Engineer: A lone aspartate stands out in this mostly helical site, amid hydrophobic, polar and basic side chains. The target is a MarR family DNA-binding transcriptional regulator from Sphingobacteriaceae, possibly just one domain of it.

The target sequence is: MKSTELTNFEDRDRNIYRILYVLDRALEEWFKKNFDFSTYPDFQFTYLSFFMRIGLSGISNSELAALTGVTKQGASRIVKKLVSYDLVKAEKSTSDARLSKLYLTESGKLFYKEMDELTNELLIEHIKVVGAKKYHATIDTLIELTHYYQIKGKK

The starting minibinder, our initial template, is: GVSLVVAIDKEDGKLFAFENDPFGTDTLRLKAIEAELKDGILRVTFEIFEDGKKIAEVTVEIDVSESESTKTYESDGLTIKVTYKDGVVIIKPE

Folding the sequences together gives this model.
């Protein structure tokens, strides 16, 4: 015997694209408040996700472009910027750019560790704000939606 | 890197365990087998896989009755750091 609860939201931003955009901006601002990016002039938040996928073991230019979904030219521009920050170094084959492999510099490893720790702090903060049950259910839903589009995109 | 997260629900004390590897670049995988909260101590048993092969089964305990706590374990050549803060336990091999 359950009643149906009708919820009328005063906020008209129930559009998923707007919600994701707003949340993405808020997360960027959180990182900027919790880390001093002045060492990296004109740092774009899109570089962070790209950078973190290089990882401590390194990755080829081709693999990174595939994982991030950017063009080779787009990836090359971001890599040049990361190299200029002394966060990334490239070791390339003399014969084939596809064989170039990206690694973190010592400064890059420190930056990676700091960003990894900040993502853990953010995780803790989100669970504190919404509770473990809601957080878990929300993330599961987002994973399911992401997986749906990845399967569709491959066809 | 990869960590195993165990979140404790404030309302009913239920445990939510999940692997967290936000960038997918770690060669290690962590699988929770069992988690139990009793008398303010969270005990977690988990498996560690490297390249698809199980290399360890580890049990850790951490005090979650304080506001924060930290504990370190050594197993199979790995240092495992366990931290608790604000209802969340993070288990991270390094």
């Amino acid at each position: 015997m359950k009643s149906t609860e009708l919820t009328n939201f005063e906020d008209r931003d129930r559009n998923i694209y707007r919600i994701l955009y707003v949340l993405d901006r808020a997360l960027e601002e959180w990182f900027k408040k919790n880390f001093d990016f002045s060492t990296y002039p004109d740092f774009q938040f899109t570089y962070l996700s790209f950078f973190m996928r290089i990882g401590l073991s390194g990755i080829s230019n081709s693999e990174l472009a595939a994982l991030t979904g950017v063009t080779k030219q787009g990836a090359s521009r971001i890599v040049k910027k990361l190299v200029s920050y002394d966060l990334v170094k490239a070791e390339k084959s003399t014969s084939d750019a596809r064989l170039s492999k990206l690694y973190l510099t010592e400064s890059g490893k420190l930056f990676y560790k700091e960003m990894d720790e900040l993502t853990n702090e953010l995780l803790i903060e989100h669970i504190k704000v919404v509770g473990a049950k809601k957080y878990h259910a929300t993330i599961d839903t987002l994973i399911e939606l992401t997986h749906y589009y990845q399967i569709k995109g491959k066809k | 890197g990869v960590s195993l997260v165990v979140a404790i629900d404030k309302e009913d004390g239920k445990l939510f365990a999940f692997e967290n590897d936000p960038f997918g670049t770690d060669t290690l995988r962590l699988k929770a087998i069992e988690a139990e909260l009793k008398d303010g101590i969270l005990r977690v048993t988990f498996e560690i896989f490297e390249d698809g092969k199980k290399i360890a089964e580890v049990t850790v305990e951490i005090d979650v009755s304080e506001s924060e706590s930290t504990k370190t374990y050594e197993s199979d050549g790995l240092t495992i750091k366990v931290t608790y803060k604000d209802g969340v336990v993070i288990i991270k091999p390094e």

How does it sit on the target?

Analyst: Every structure and every verdict on binding here comes from computation, not measurement. The binder lays strands 1, 2 and 8 against the target's helices, covering Leu123, Ile124 and Ile127, while its loop around Phe23 reaches the target's Met52 and Arg53. That aspartate is the target's Asp116. Each design is compared with the template, meaning the best design so far.

Engineer: What does Ile90Asn do on the binder's strand 8?

Analyst: It is predicted to be severely damaging. Ile90 rests against the target's Asn120 and Ile124, and with asparagine the binder has no reliable placement. A branched hydrocarbon suits both a strand and a neighboring isoleucine, so a polar amide probably spoils that fit. Ile90 stays.

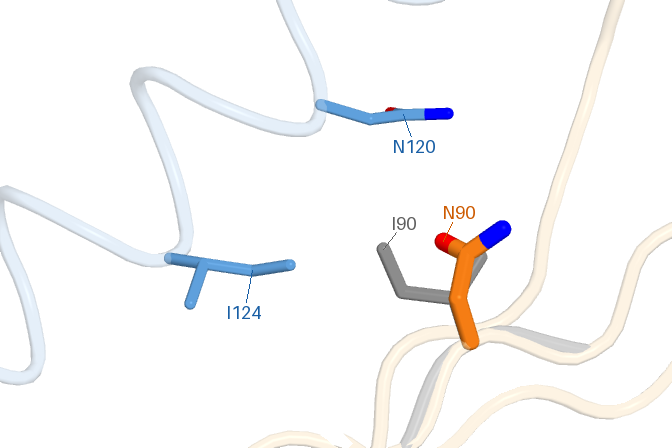
Ile90Asn, overlaid on the earlier design's pose beside target Asn120 and Ile124, with the old side chain gray, the new one orange and target residues blue. Each close-up shows one of several predicted models, with close polar atoms joined by dashes; some don't hold up in repeat predictions, and the text doesn't count them.

Engineer: And Phe18Leu, on strand 2?

Analyst: That is expected to hurt a great deal. The binder's Phe18 only grazes the target's Leu123, Tyr135 and His136, yet the leucine design cannot be positioned with confidence. Such light contacts hardly explain the loss, though a flat ring may fill the space in a way leucine cannot. We keep phenylalanine.

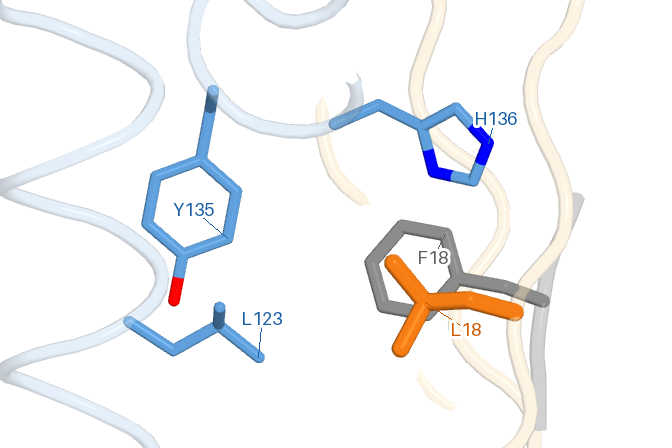
Phe18Leu with target Leu123, Tyr135 and His136.

Engineer: How about Asp86Gln, in a binder loop?

Analyst: The prediction is neutral. Asp86 lies against the target's Lys128, whereas glutamine just brushes Lys128 and Ile124. Elsewhere, the binder's Phe23 gains a backbone hydrogen bond to the target's Arg53. The negative charge seems dispensable here, and the template is unchanged.

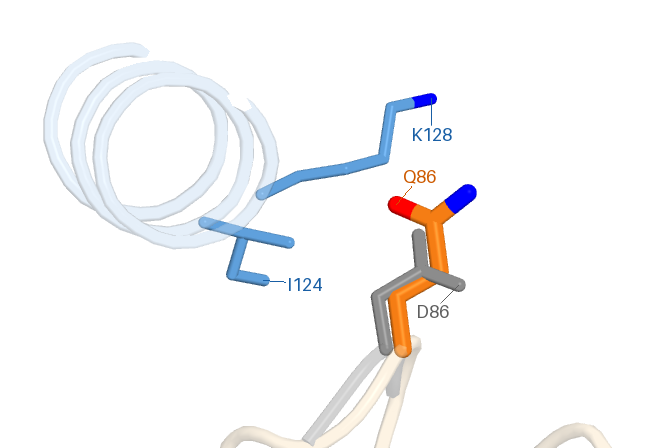
Asp86Gln with target Ile124 and Lys128.

Engineer: What happens with Phe18Ser?

Analyst: It is predicted to be strongly deleterious, so it is dropped. The ring's light touch on the target's Leu123, Tyr135 and His136 gives way to an uncertain binding pose. Serine is small and polar, and presumably leaves that largely nonpolar patch uncovered.

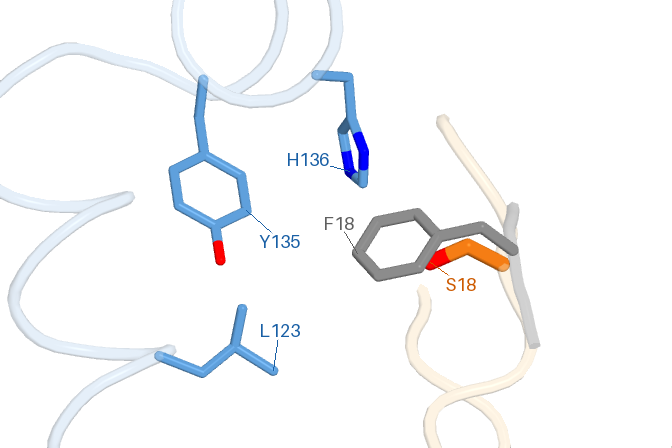
Phe18Ser with target Leu123, Tyr135 and His136.

Engineer: Back on strand 8, what about Lys92Leu?

Analyst: We can expect it to hurt. The binder's Lys92 forms a salt bridge with the target's Asp116, which leucine cannot do, and no dependable pose emerges without it. The aspartate likely needs a positive partner, so lysine remains.

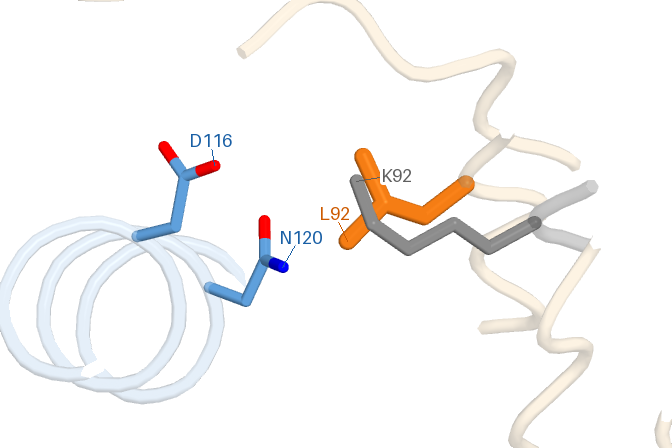
Lys92Leu with target Asp116 and Asn120.

Engineer: Suppose the binder takes Asp12Asn, Phe18Trp and Pro22Phe together.

Analyst: The combination is predicted to be tolerated, with no clear gain. Trp18 settles against the target's Ile127, Tyr135 and His136, and Phe22 presses on Thr119, which proline only skims. The binder's Gly1 and Phe23 also pick up contacts. However, Asn12 gives up the salt bridge to the target's Lys133, and the binder's Ala7 and Asp9 lose their packing on Ile127 and Lys133. Gains and losses may cancel, but the effects cannot be separated. None of these changes is kept.

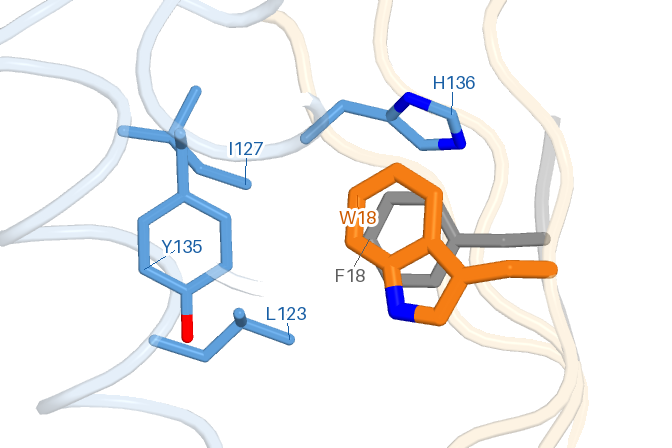
Phe18Trp with target Leu123, Ile127, Tyr135 and His136.

Engineer: What does Asp9Glu do on strand 1?

Analyst: It is expected to help, and this design becomes the template. Asp9 leans on the target's Lys133 and hydrogen bonds to its backbone. Glutamate bonds to the backbone of both Ala132 and Lys133, perhaps because its extra carbon brings the carboxylate within better reach of amides near the start of that helix.

Other contacts shift too. The binder's Gly1 gains a backbone hydrogen bond to Tyr112, its Ala7 meets Ala132 and its Phe23 meets Ser49, while its Asp12 loses the salt bridge to Lys133.

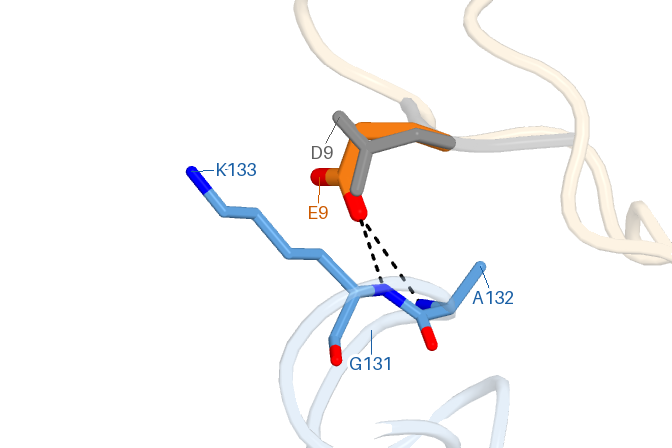
Asp9Glu with target Gly131, Ala132 and Lys133.

Engineer: And Thr25Leu, in the loop after strand 2?

Analyst: That change is predicted to be deleterious. In the template, the binder's Thr25 sits against the target's Arg53 and hydrogen bonds to Tyr112. Leucine loses the bond and scarcely reaches Arg53. A compact side chain with a hydroxyl appears to suit this spot better than a larger hydrocarbon, so threonine stays.

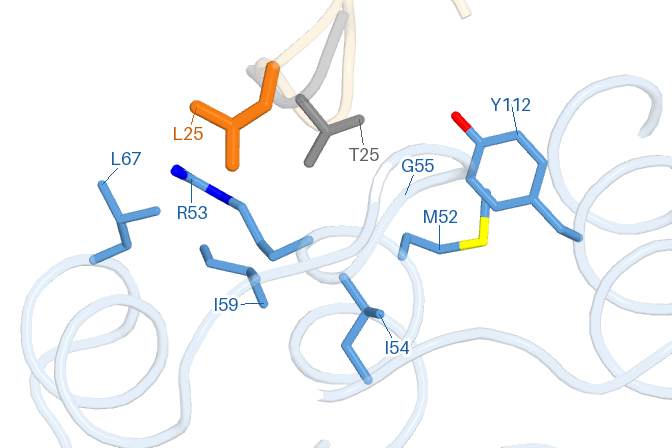
Thr25Leu with nearby target residues, including Met52, Arg53, Gly55 and Tyr112.

Engineer: How do Glu11Asp, Phe23Trp and Asp51Asn fare as a set?

Analyst: Together they are predicted to be advantageous, and all three enter the template. Binder positions 11 and 51 have no lasting contact with the target before or after. At 23, phenylalanine covers the target's Ser49, Met52 and Thr119, while tryptophan covers Leu48, Ser49 and Met52. The broader ring is a plausible source of the gain, but no design tests it alone.

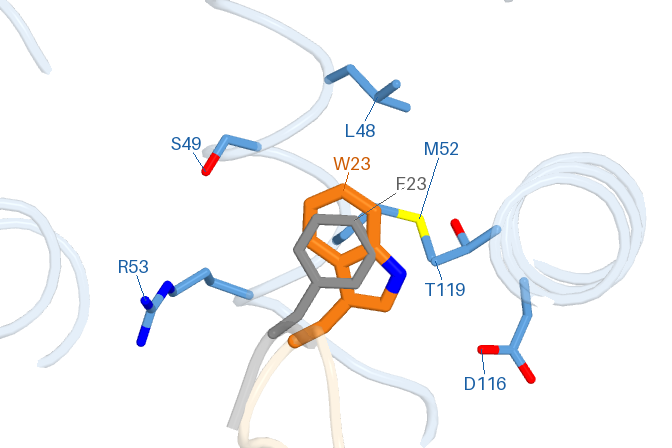
Phe23Trp with target Leu48, Ser49, Met52, Arg53, Asp116 and Thr119.

Engineer: What about Asp86Glu?

Analyst: It is expected to make no real difference. In the current template, the binder's Asp86 both lies against the target's Lys128 and forms a salt bridge with it, and glutamate does the same. A flexible lysine can probably accommodate either length. Aspartate is retained.

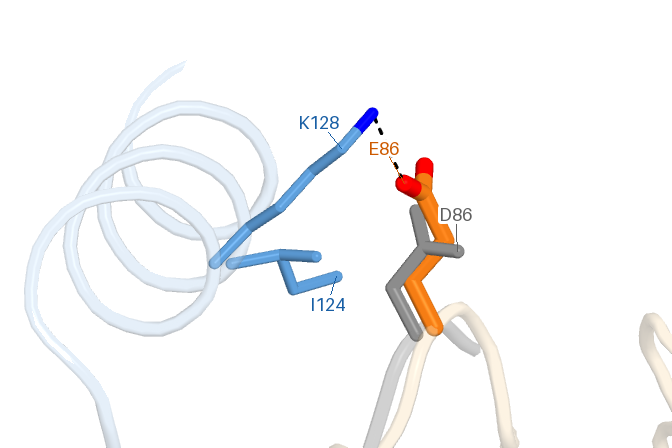
Asp86Glu with target Ile124 and Lys128.

Engineer: On strand 2, what is the effect of Asn20Ser?

Analyst: It comes out neutral in the prediction. The binder's Asn20 makes only glancing contact with the target's Asn120 and Leu123, and serine merely grazes Leu123. Neither small polar residue seems to contribute much, and the template stands.

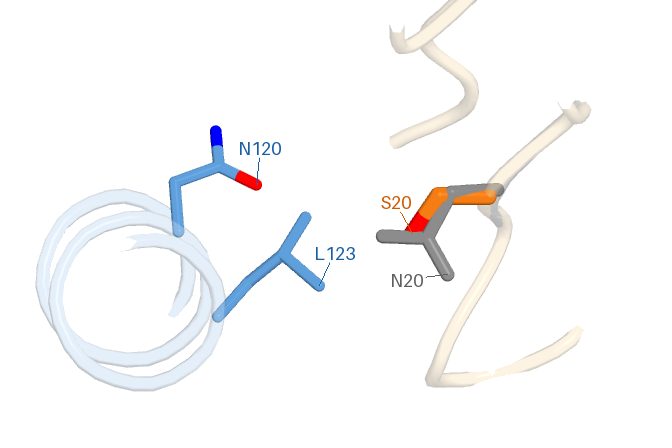
Asn20Ser with target Asn120 and Leu123.

Engineer: And Asn20Phe at the same position?

Analyst: Phenylalanine is predicted to be beneficial, and it is carried forward. Where asparagine hardly engages the helix, the ring lies against the target's Thr119 and Leu123. The binder's Phe18 also gains packing on Ile127, although its Ala7 loses Ile127 and Ala132 and its Trp23 loses Leu48. The likely advantage is that a large nonpolar face buries helix surface that asparagine and serine leave open.

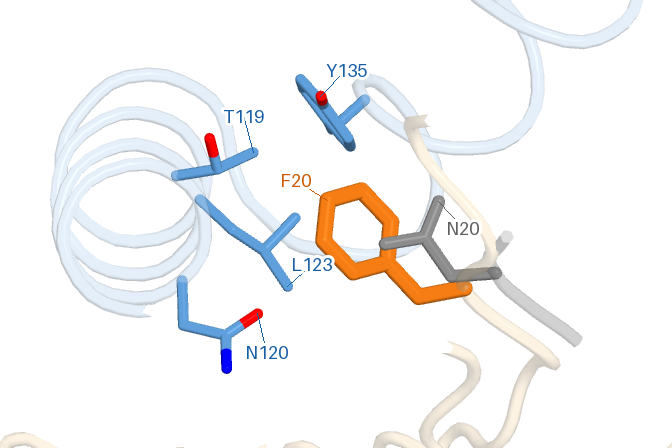
Asn20Phe with target Thr119, Asn120, Leu123 and Tyr135.

Engineer: What if we combine Phe18Tyr, Thr25Ser and Thr27Ser?

Analyst: That design is expected to hurt binding badly, and it is set aside. The binder's Phe18 is snug against the target's Leu123, Ile127 and His136, but tyrosine only brushes those residues and Tyr135. Ser25 keeps threonine's contact with Arg53 and its hydrogen bond to Tyr112, losing Gly55 but adding a bond to the Met52 backbone. Position 27 stays clear of the target, and the binder's Trp23 gains Leu48 and a hydrogen bond to Thr119. The loosening at 18 looks suspect, though this design alone cannot assign blame.

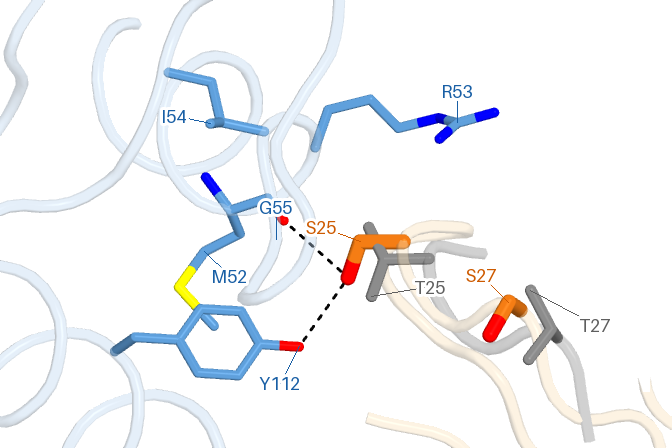
Thr25Ser and Thr27Ser with target Met52, Arg53, Ile54, Gly55 and Tyr112.

Engineer: Then what does Phe18Tyr do by itself?

Analyst: Alone, it is also predicted to be highly damaging, so phenylalanine stays. Firm packing on the target's Leu123, Ile127 and His136 fades to light contact with Leu123, Ile127 and Tyr135. This change is enough to account for a large loss without the serines, whose own effects remain unknown. Tyrosine's hydroxyl may be hard to bury here. Size alone seems an unlikely cause, since tryptophan is tolerated in an earlier template, albeit alongside other changes.

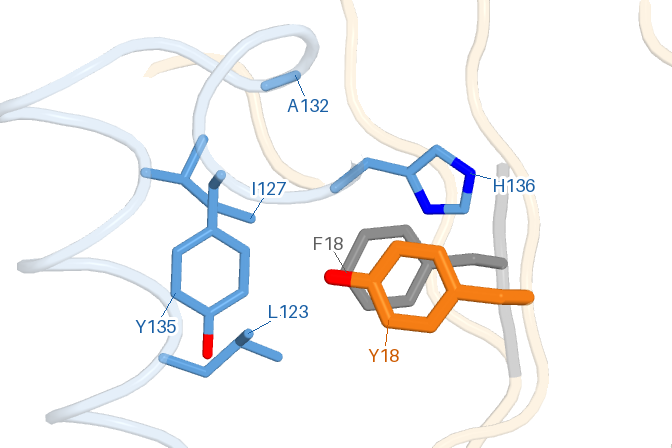
Phe18Tyr with target Leu123, Ile127, Ala132, Tyr135 and His136.

Engineer: How about its neighbor, with Glu19Val?

Analyst: That is predicted to be tolerated but no better, and it is not adopted. Neither side chain holds a contact with the target. Strand residues alternate in direction, so with the binder's Phe18 and Phe20 facing the target, position 19 probably points away.

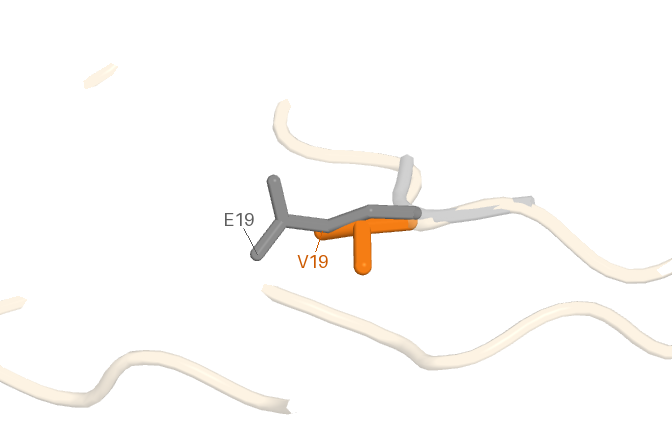
Glu19Val, with no target residue near enough to be drawn.

Engineer: And Asp26Pro, in the binder's loop?

Analyst: The predicted effect is neutral, so the template keeps aspartate. Position 26 has no sustained target contact either way, though proline restricts the backbone and contacts move elsewhere. The binder's Trp23 gains Leu48 and a hydrogen bond to Thr119, and its Lys85 reaches Ile124. Meanwhile its Gly1 loses a backbone hydrogen bond to Asp116, its Phe18 loses packing on Leu123, and its Thr25 loses Gly55. These shifts apparently balance.

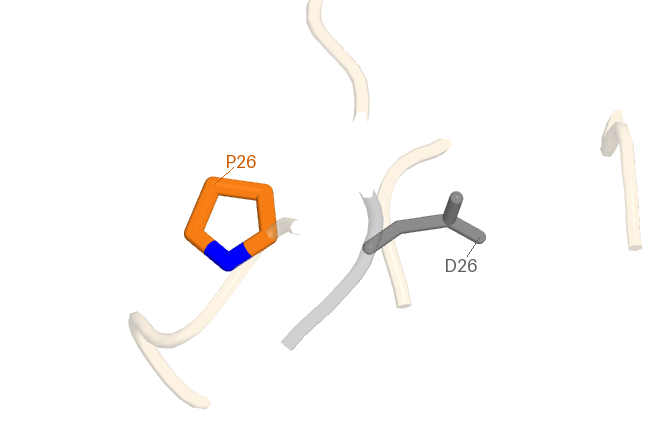
Asp26Pro, with no target residue in drawing range.

Engineer: Which design is best overall?

Analyst: The one carrying Asp9Glu, Glu11Asp, Asn20Phe, Phe23Trp and Asp51Asn. It is predicted to bind far better than the start, with a confidently modelled interface.

Its sequence is: GVSLVVAIEKDDGKLFAFEFDPWGTDTLRLKAIEAELKDGILRVTFEIFENGKKIAEVTVEIDVSESESTKTYESDGLTIKVTYKDGVVIIKPE

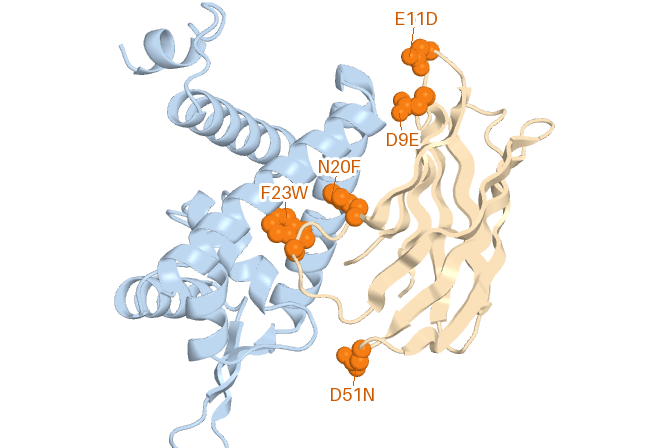
The whole final complex, with the target pale blue, the binder pale orange and side chains that differ from the start as orange spheres.

Engineer: So what does this target want from a binder?

Analyst: The predictions favor a nonpolar sheet face over the target's Leu123, Ile124 and Ile127. On the binder, that means phenylalanine at 18 and 20 and isoleucine at 90. Val5, Phe16 and Val88 add packing, though they are untested. Trp23 covers the target's Ser49 and Met52, with its benefit seen only in combination.

Around that core, they favor specific polar partners: Glu9 for the target's backbone at Lys133, a small hydroxyl residue such as Thr25 for Tyr112, and Lys92 for Asp116. Binder position 86 accepts aspartate, glutamate or glutamine, and the changes at 19 and 26 matter little. The predictions argue against leucine, serine or tyrosine at 18, asparagine at 90, and leucine in place of the polar side chains at 25 or 92.